Engineer: The surface we are covering is a stretch of strands and loops, rich in acidic and aromatic residues, on a DUF866 domain protein from sordariomyceta.

The target is: MYALTLTAELNGVTDLRPKDTAENPFWYTFTVQCTSCRETHGNPVSVSRFETNELSGSRGEANFVWKCKNCKRESSCSIKTAPKPYAQSEPPKQQTIIEFDCRGLEFTDFTPEGEWLADGIESNTKFEGIDLQEGEWYEYDEKANDEVSIKDLKWEIKRA

The starting helical minibinder is: NQEEREYEAMLAGMTLDEAFAEHRRRKEELKNLRGGKISRREMNRQRYYFMKAFFEFIRLKRAQ

Co-folded model of the target and the binder:
Amino acid sequence: MYALTLTAELNGVTDLRPKDTAENPFWYTFTVQCTSCRETHGNPVSVSRFETNELSGSRGEANFVWKCKNCKRESSCSIKTAPKPYAQSEPPKQQTIIEFDCRGLEFTDFTPEGEWLADGIESNTKFEGIDLQEGEWYEYDEKANDEVSIKDLKWEIKRA
Amino acid sequence: NQEEREYEAMLAGMTLDEAFAEHRRRKEELKNLRGGKISRREMNRQRYYFMKAFFEFIRLKRAQ
């Protein structure tokens, strides 16, 4: 079991989380490595916790099924739980966002594509459409009459 | 580039109320583009203009 973790500086916002529902699935984008032959593949892959893909030989299903181009072994990944919101803290703490049950593959890098959500920490302003791909985000919280930000994002994939 | 320099010059001439309105206009534009078929490069370009308006507004607000 592996965890995608985040450490980030949140100013004026909390509960940073992907927009990840059955109606609007979030796609987690990773660089993948085969654990059998150790080949790292150049094209990133995307995994959704709402996808269902069959394993060969009628051996059940997973969210993501993948075949290594080098050694041809079939591998899989499943997400068992919904993502956890990242809570603001001072100093920033490493927190688990979501966990992966990977068999035959490892994820070696994460790209925060897609839409993220956060809430104003005192104002409860709902911030939607947050784009984290440039490593930072800024906005004015009109209810709080103050700027808010997310920055210094550090993503890590760890054994859980 | 010339467009970016002209925009920054326009922002530099704004009052606090004008800068507030401009950053809100840019925020709404980004929201409307979010579901569209624009490239990552073009989205980043529009985010650049939003950020310039945002930081000019914050600068003016703090100078009060």

Analyst: Every structure and binding effect here is computed rather than measured. Each trial mutates the binder and is compared with the parent sequence, the best design so far.

Engineer: How would you characterise the impact of Arg40Lys/Arg62Glu on the bound state?

Analyst: It is predicted to be destabilised. In the parent sequence, these helix 3 arginines form salt bridges with target Asp131 and Glu147, respectively. Glu62 could repel its former partner, but the variant cannot be placed reliably, and the two effects are inseparable.

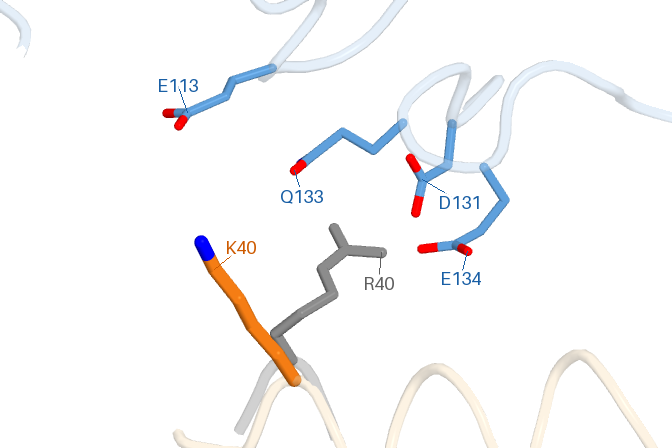
Arg40Lys overlaid on the parent pose near target Asp131, Gln133 and Glu134, with the old side chain gray, the new orange and target residues blue. Each close-up shows one of several predicted models, with close polar atoms joined by dashes; the text goes by what most predictions agree on, which may be fewer bonds.

Engineer: Does Arg24His make the binder stick better?

Analyst: No, predicted binding worsens. Arg24, in helix 2, pairs with target Glu142. The new pose is uncertain, but shorter, mostly neutral histidine probably cannot keep that salt bridge.

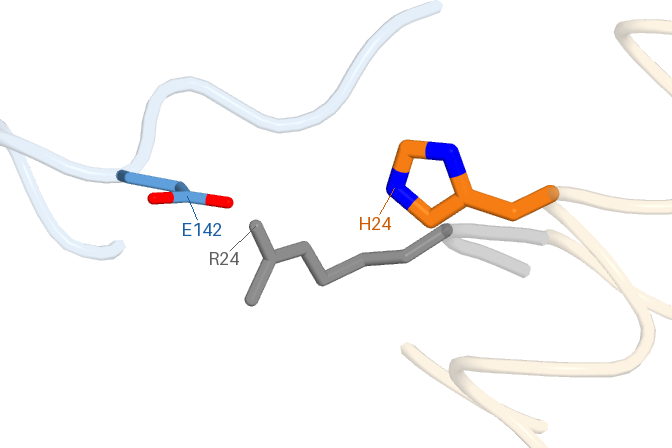
Arg24His near target Glu142.

Engineer: Tell me if Lys27His/Phe55Val compromises binding.

Analyst: Yes, in the prediction it does. Lys27 in helix 2 pairs with target Glu139, and Phe55 in helix 3 rests against target Tyr138. No dependable pose emerges, so either mutation could be responsible.

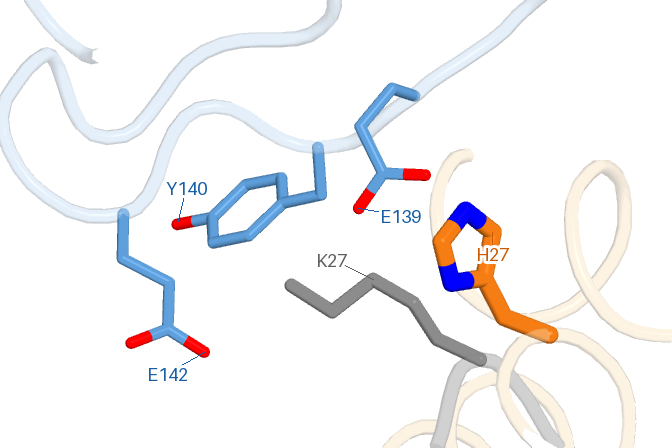
Lys27His near target Glu139, Tyr140 and Glu142.

Engineer: Would Arg40Gln/Phe55Leu tighten or loosen the grip?

Analyst: Loosen it, as modelled. Glutamine lacks the charge for the bridge to target Asp131, and leucine offers target Tyr138 no ring. With the placement unresolved, both explanations are tentative.

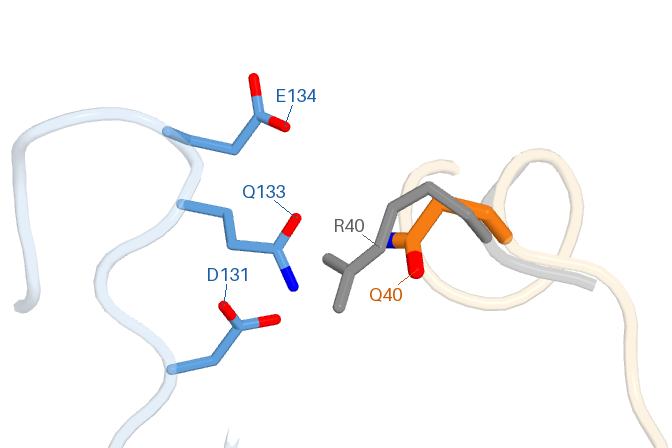
Arg40Gln overlaid on the parent pose near target Asp131, Gln133 and Glu134.

Engineer: Is binding lost with Arg34Leu/Phe54Ile?

Analyst: Predicted binding declines. Arg34 in helix 2 meets target Gly129, while Phe54 in helix 3 lies across target Tyr138, Glu139 and Tyr140. Isoleucine may cover that strand poorly, though the pose is unreliable and both positions change.

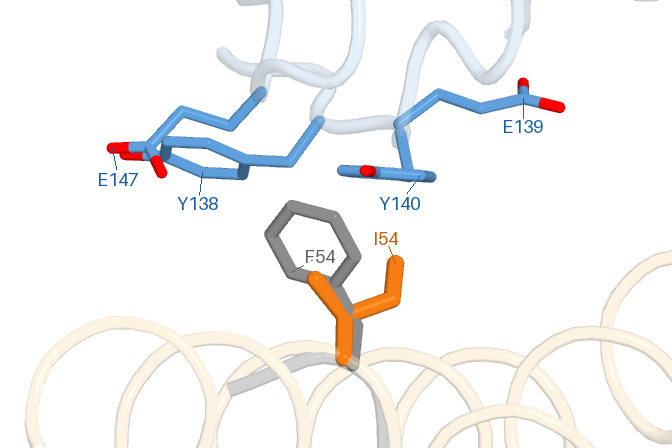
Phe54Ile overlaid on the parent pose near target Tyr138, Glu139 and Tyr140.

Engineer: Is binding impaired by Arg40Phe/Arg47Glu?

Analyst: Yes, it is expected to be. Arg40's bridging charge disappears, and Arg47 in helix 3, which only grazes target Trp137, turns negative. That plausibly suits an acidic surface badly, but no trustworthy pose confirms it.

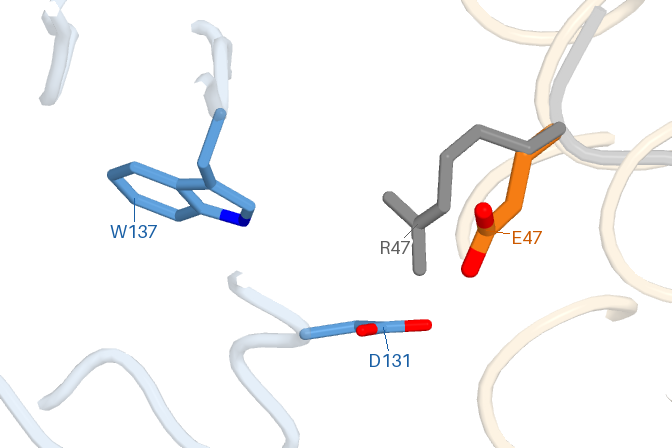
Arg47Glu overlaid on the parent pose near target Asp131 and Trp137.

Engineer: What does His23Phe/Arg47Tyr do to the bound state?

Analyst: It is greatly stabilised in the prediction, and this becomes the parent sequence. Tyr47 lies against target Glu134 and Glu136, hydrogen bonding to the latter. Phe23 in helix 2, like the histidine, only skims the target. Binder Arg24 switches from target Glu142 to Glu139, Arg34 leaves Gly129 and bridges to Asp131, and Lys27 bonds to the Tyr138 backbone, while Phe20 leaves Tyr140. Tyrosine looks the likelier driver, but neither mutation is isolated.

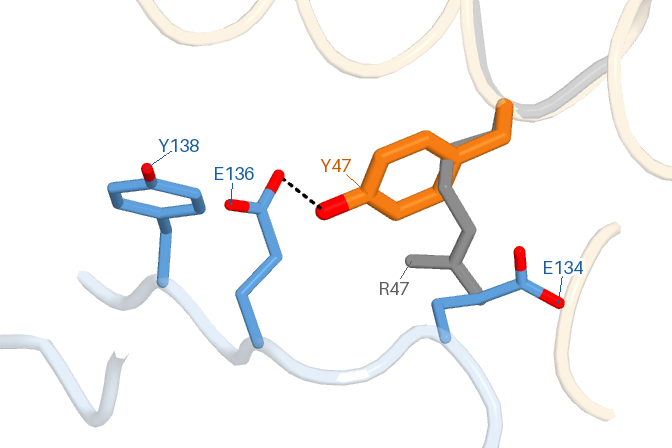
Arg47Tyr near target Glu134, Glu136 and Tyr138, with the old binder overlaid on the new pose.

Engineer: Does Arg34Gln/Phe54Leu help the binder stick?

Analyst: No, predicted binding is far worse. Arg34's bridges to target Asp131 and Glu134 give way to a faint touch on Gly129. Leu54 still meets the target strand, trading Glu147 for Tyr140, and binder Lys27 loses its backbone bond. The missing charge may matter most, though leucine could contribute.

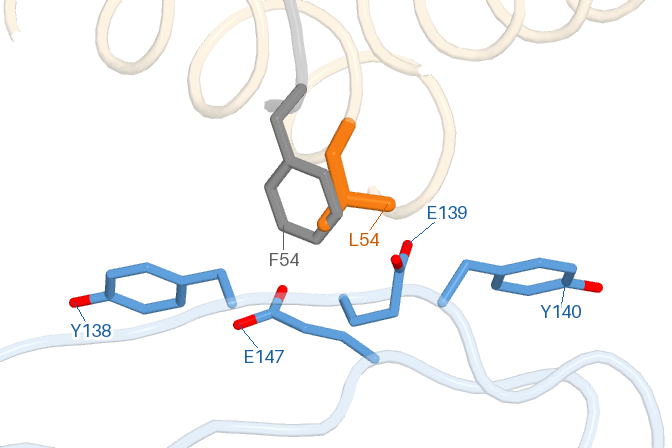
Phe54Leu near target Tyr138, Glu139, Tyr140 and Glu147.

Engineer: Tell me whether Arg34Asp/Ile58Arg compromises binding.

Analyst: Severely, by prediction. Aspartate would face the target acids that Arg34 pairs with, and Ile58 in helix 3, which rests on target Glu147, becomes long and charged. Repulsion at 34 is plausible, but the pose is undetermined.

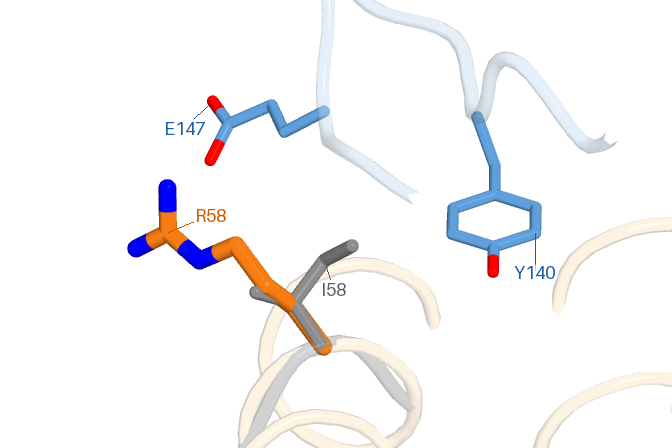
Ile58Arg overlaid on the parent pose near target Tyr140 and Glu147.

Engineer: Would Tyr47Trp tighten or loosen the grip?

Analyst: Tighten it, in the model, so it carries forward. Tryptophan gives up the hydrogen bond to target Glu136 but spans Glu134, Glu136 and Tyr138. Binder Met43, Phe50 and Phe23 also settle against target Glu134, Tyr138 and Tyr140, respectively. Broader coverage apparently outweighs the lost bond.

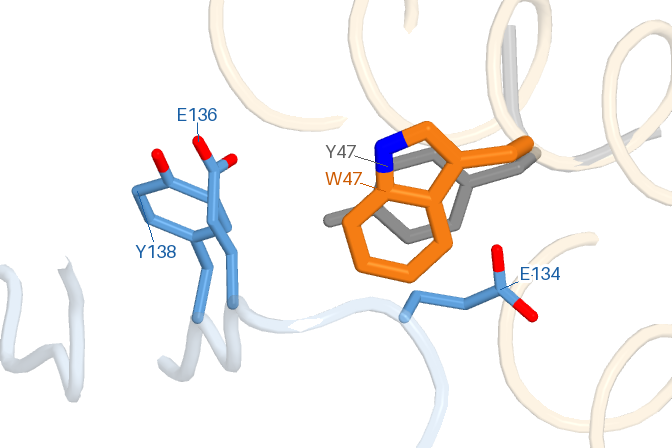
Tyr47Trp near target Glu134, Glu136 and Tyr138.

Engineer: Is binding lost with Leu30Ile?

Analyst: No, predicted binding is about the same, and the parent sequence stays. Neither side chain at this helix 2 position steadily touches the target, although binder Phe23 slips off target Tyr140.

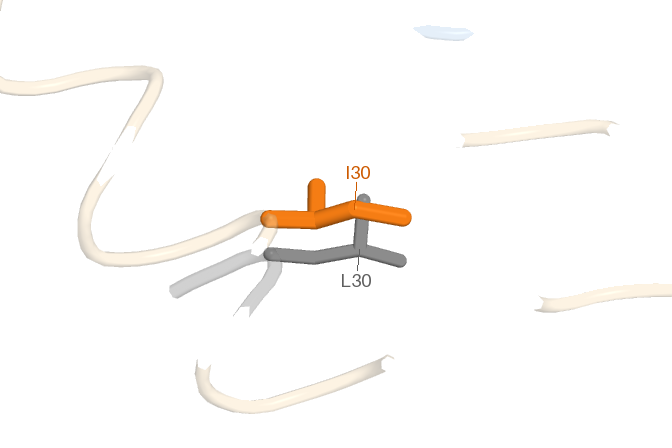
Leu30Ile, with no target residue close enough to draw.

Engineer: Is binding impaired by Arg24Gln/Trp47Tyr?

Analyst: Yes, heavily, as computed. Gln24 loses the bridge to target Glu139. Tyr47 regains its hydrogen bond but leaves target Tyr138, and binder Met43 and Phe50 disengage. The drop exceeds tryptophan's earlier gain, suggesting Arg24 matters too.

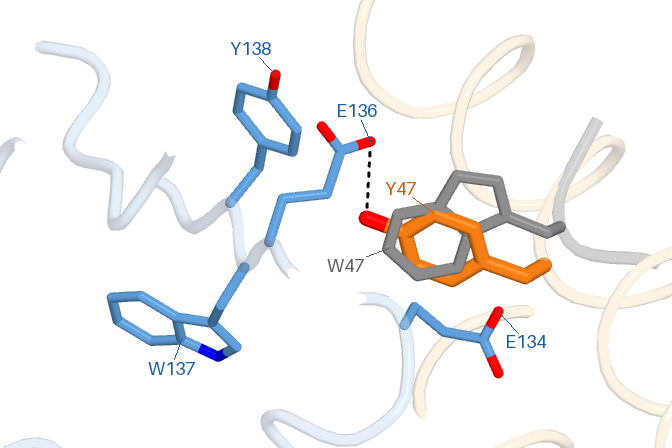
Trp47Tyr near target Glu134, Glu136 and Tyr138.

Engineer: How does Leu30Ile/Phe55Glu affect the bound state?

Analyst: It is predicted to be stabilised, giving a new parent sequence. Glu55 gives up phenylalanine's contact with target Tyr138, Ile30 brushes target Glu134, and binder Lys31 now meets target Asp131 and bonds to the Gly129 backbone. Leu30Ile alone changes little, which points to Glu55 or the combination. The contacts at 55 do not explain the gain.

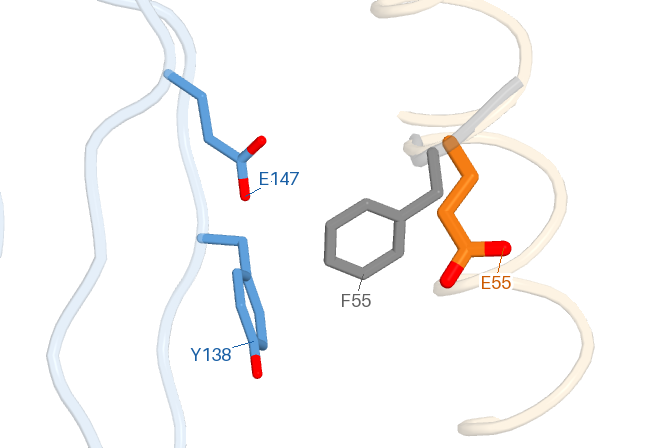
Phe55Glu near target Tyr138 and Glu147.

Engineer: Does Phe57Leu make it stick better?

Analyst: No, modelled binding worsens. Phe57 in helix 3 rests against target Tyr140, and leucine, probably too short, loses that contact. Binder Phe54 also leaves target Glu147.

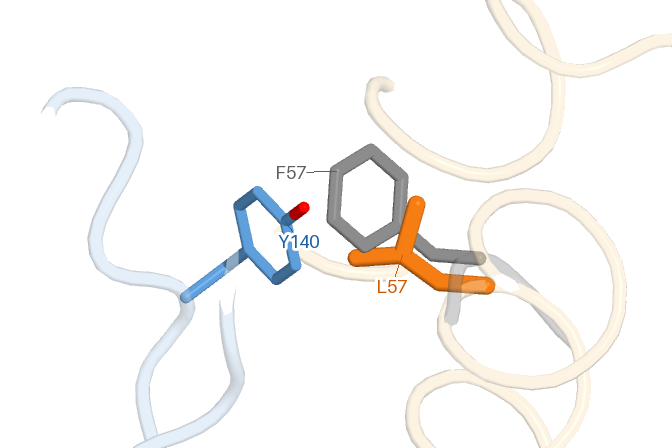
Phe57Leu near target Tyr140.

Engineer: Tell me if Lys27Ile compromises binding.

Analyst: Yes, the predicted loss is large. Isoleucine has no amine to bridge to target Glu139 or bond to the Tyr138 backbone, and binder Lys31 loses its own backbone bond. New polar contacts from binder Trp47 and Lys61 evidently fail to compensate.

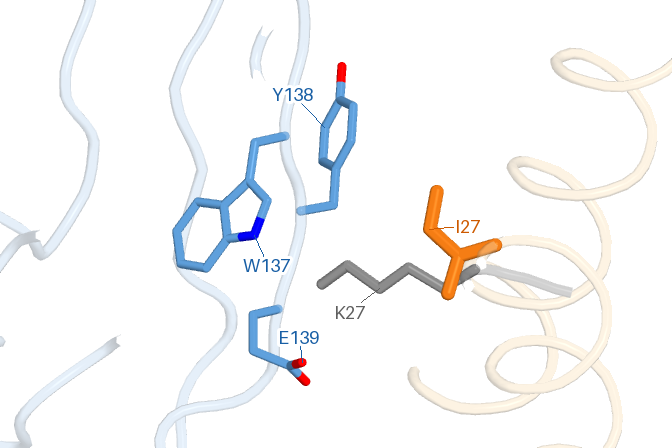
Lys27Ile near target Trp137, Tyr138 and Glu139.

Engineer: Would Arg34Tyr tighten or loosen the grip?

Analyst: Loosen it sharply, the model suggests. The pose becomes uncertain, but neutral tyrosine cannot replace salt bridges to target Asp131 and Glu134. This lone mutation supports a need for arginine's charge and reach.

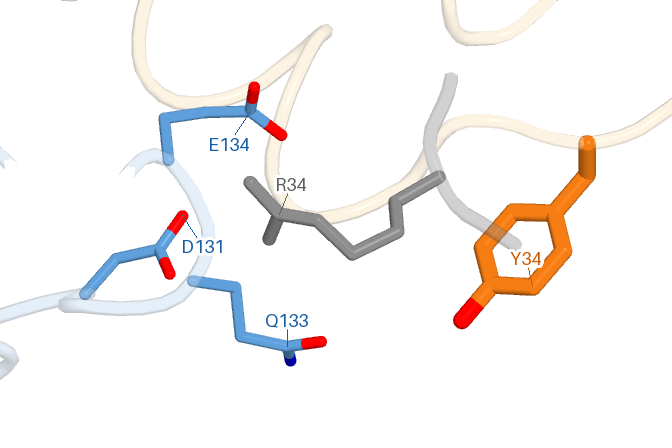
Arg34Tyr overlaid on the parent pose near target Asp131, Gln133 and Glu134.

Engineer: Is binding lost with Arg34Leu/Phe57Gln?

Analyst: Yes, predicted binding falls steeply. The binder sits differently, with neither new residue steadily touching the target. Losing both the bridges to the target loop and the ring against Tyr140 probably unseats it.

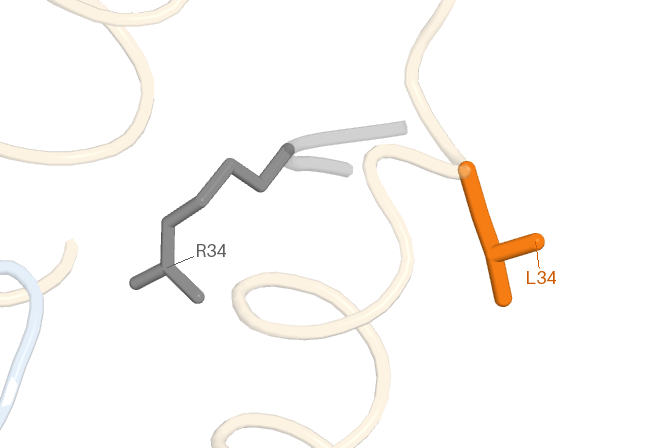
Arg34Leu, with the old binder overlaid on the new pose and no target residue close enough to draw.

Engineer: Is binding impaired by Phe50Val?

Analyst: Yes, in the prediction. Phe50 in helix 3 leans on target Tyr138, and valine seems too small to reach it. Binder Lys61 gains a bridge to target Glu142, apparently not enough to compensate.

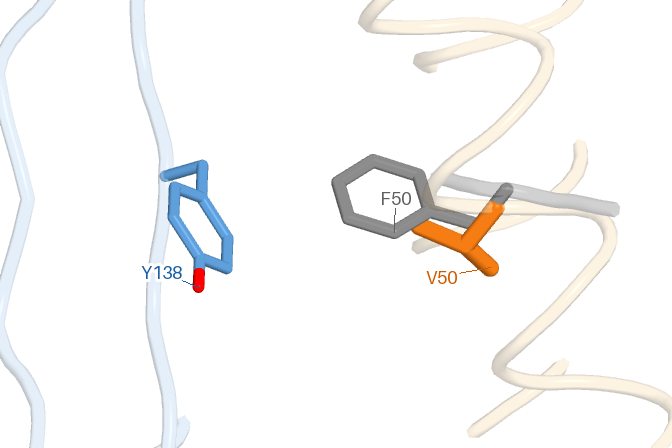
Phe50Val near target Tyr138.

Engineer: How would you characterise the impact of Lys61Pro on the bound state?

Analyst: It is predicted to be strongly destabilised. Lys61 lies along target Tyr140, whereas proline makes no lasting contact and may distort the end of helix 3. Binder Arg62 swaps its bridge to target Glu147 for a hydrogen bond to Tyr140.

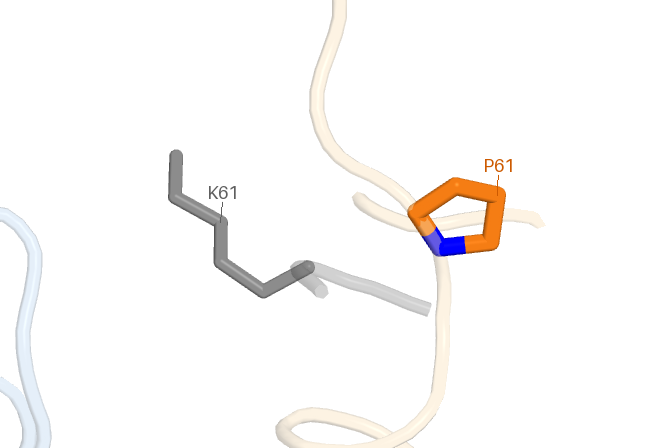
Lys61Pro, with the old binder overlaid on the new pose and no target residue close enough to draw.

Engineer: Which design comes out best overall?

Analyst: The one carrying His23Phe/Leu30Ile/Arg47Trp/Phe55Glu, predicted to bind far better than the start, with a confidently modelled interface.

Its sequence is: NQEEREYEAMLAGMTLDEAFAEFRRRKEEIKNLRGGKISRREMNRQWYYFMKAFEEFIRLKRAQ

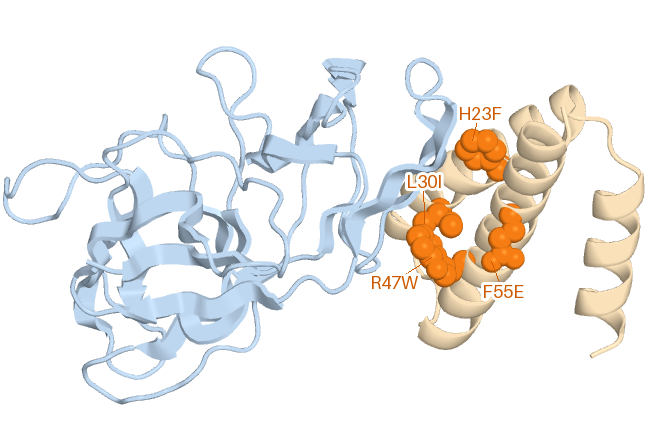
The final complex, with the target pale blue, the binder pale orange and side chains that differ from the start as orange spheres.

Engineer: So what does this target want from a binder?

Analyst: The predictions favor long, positive side chains on helix 2: Arg24 and Lys27 for target Glu139, Arg34 for target Asp131 and Glu134, and Lys31 by the Gly129 backbone. On helix 3 they favor large aromatics: Trp47 across target Glu134, Glu136 and Tyr138, Phe50 and Phe54 against Tyr138, and Phe57 against Tyr140. Binder Met43, Met51 and Lys61 add packing, while Arg40 and Arg62 pair with target Glu134 and Glu147, though the evidence for those arginines and Phe54 comes only from paired mutations. Position 55 needs no ring, and 30 accepts leucine or isoleucine. The predictions argue against removing the positive charge at 24, 27 or 34, shrinking the aromatics at 47, 50 or 57, and putting proline at 61.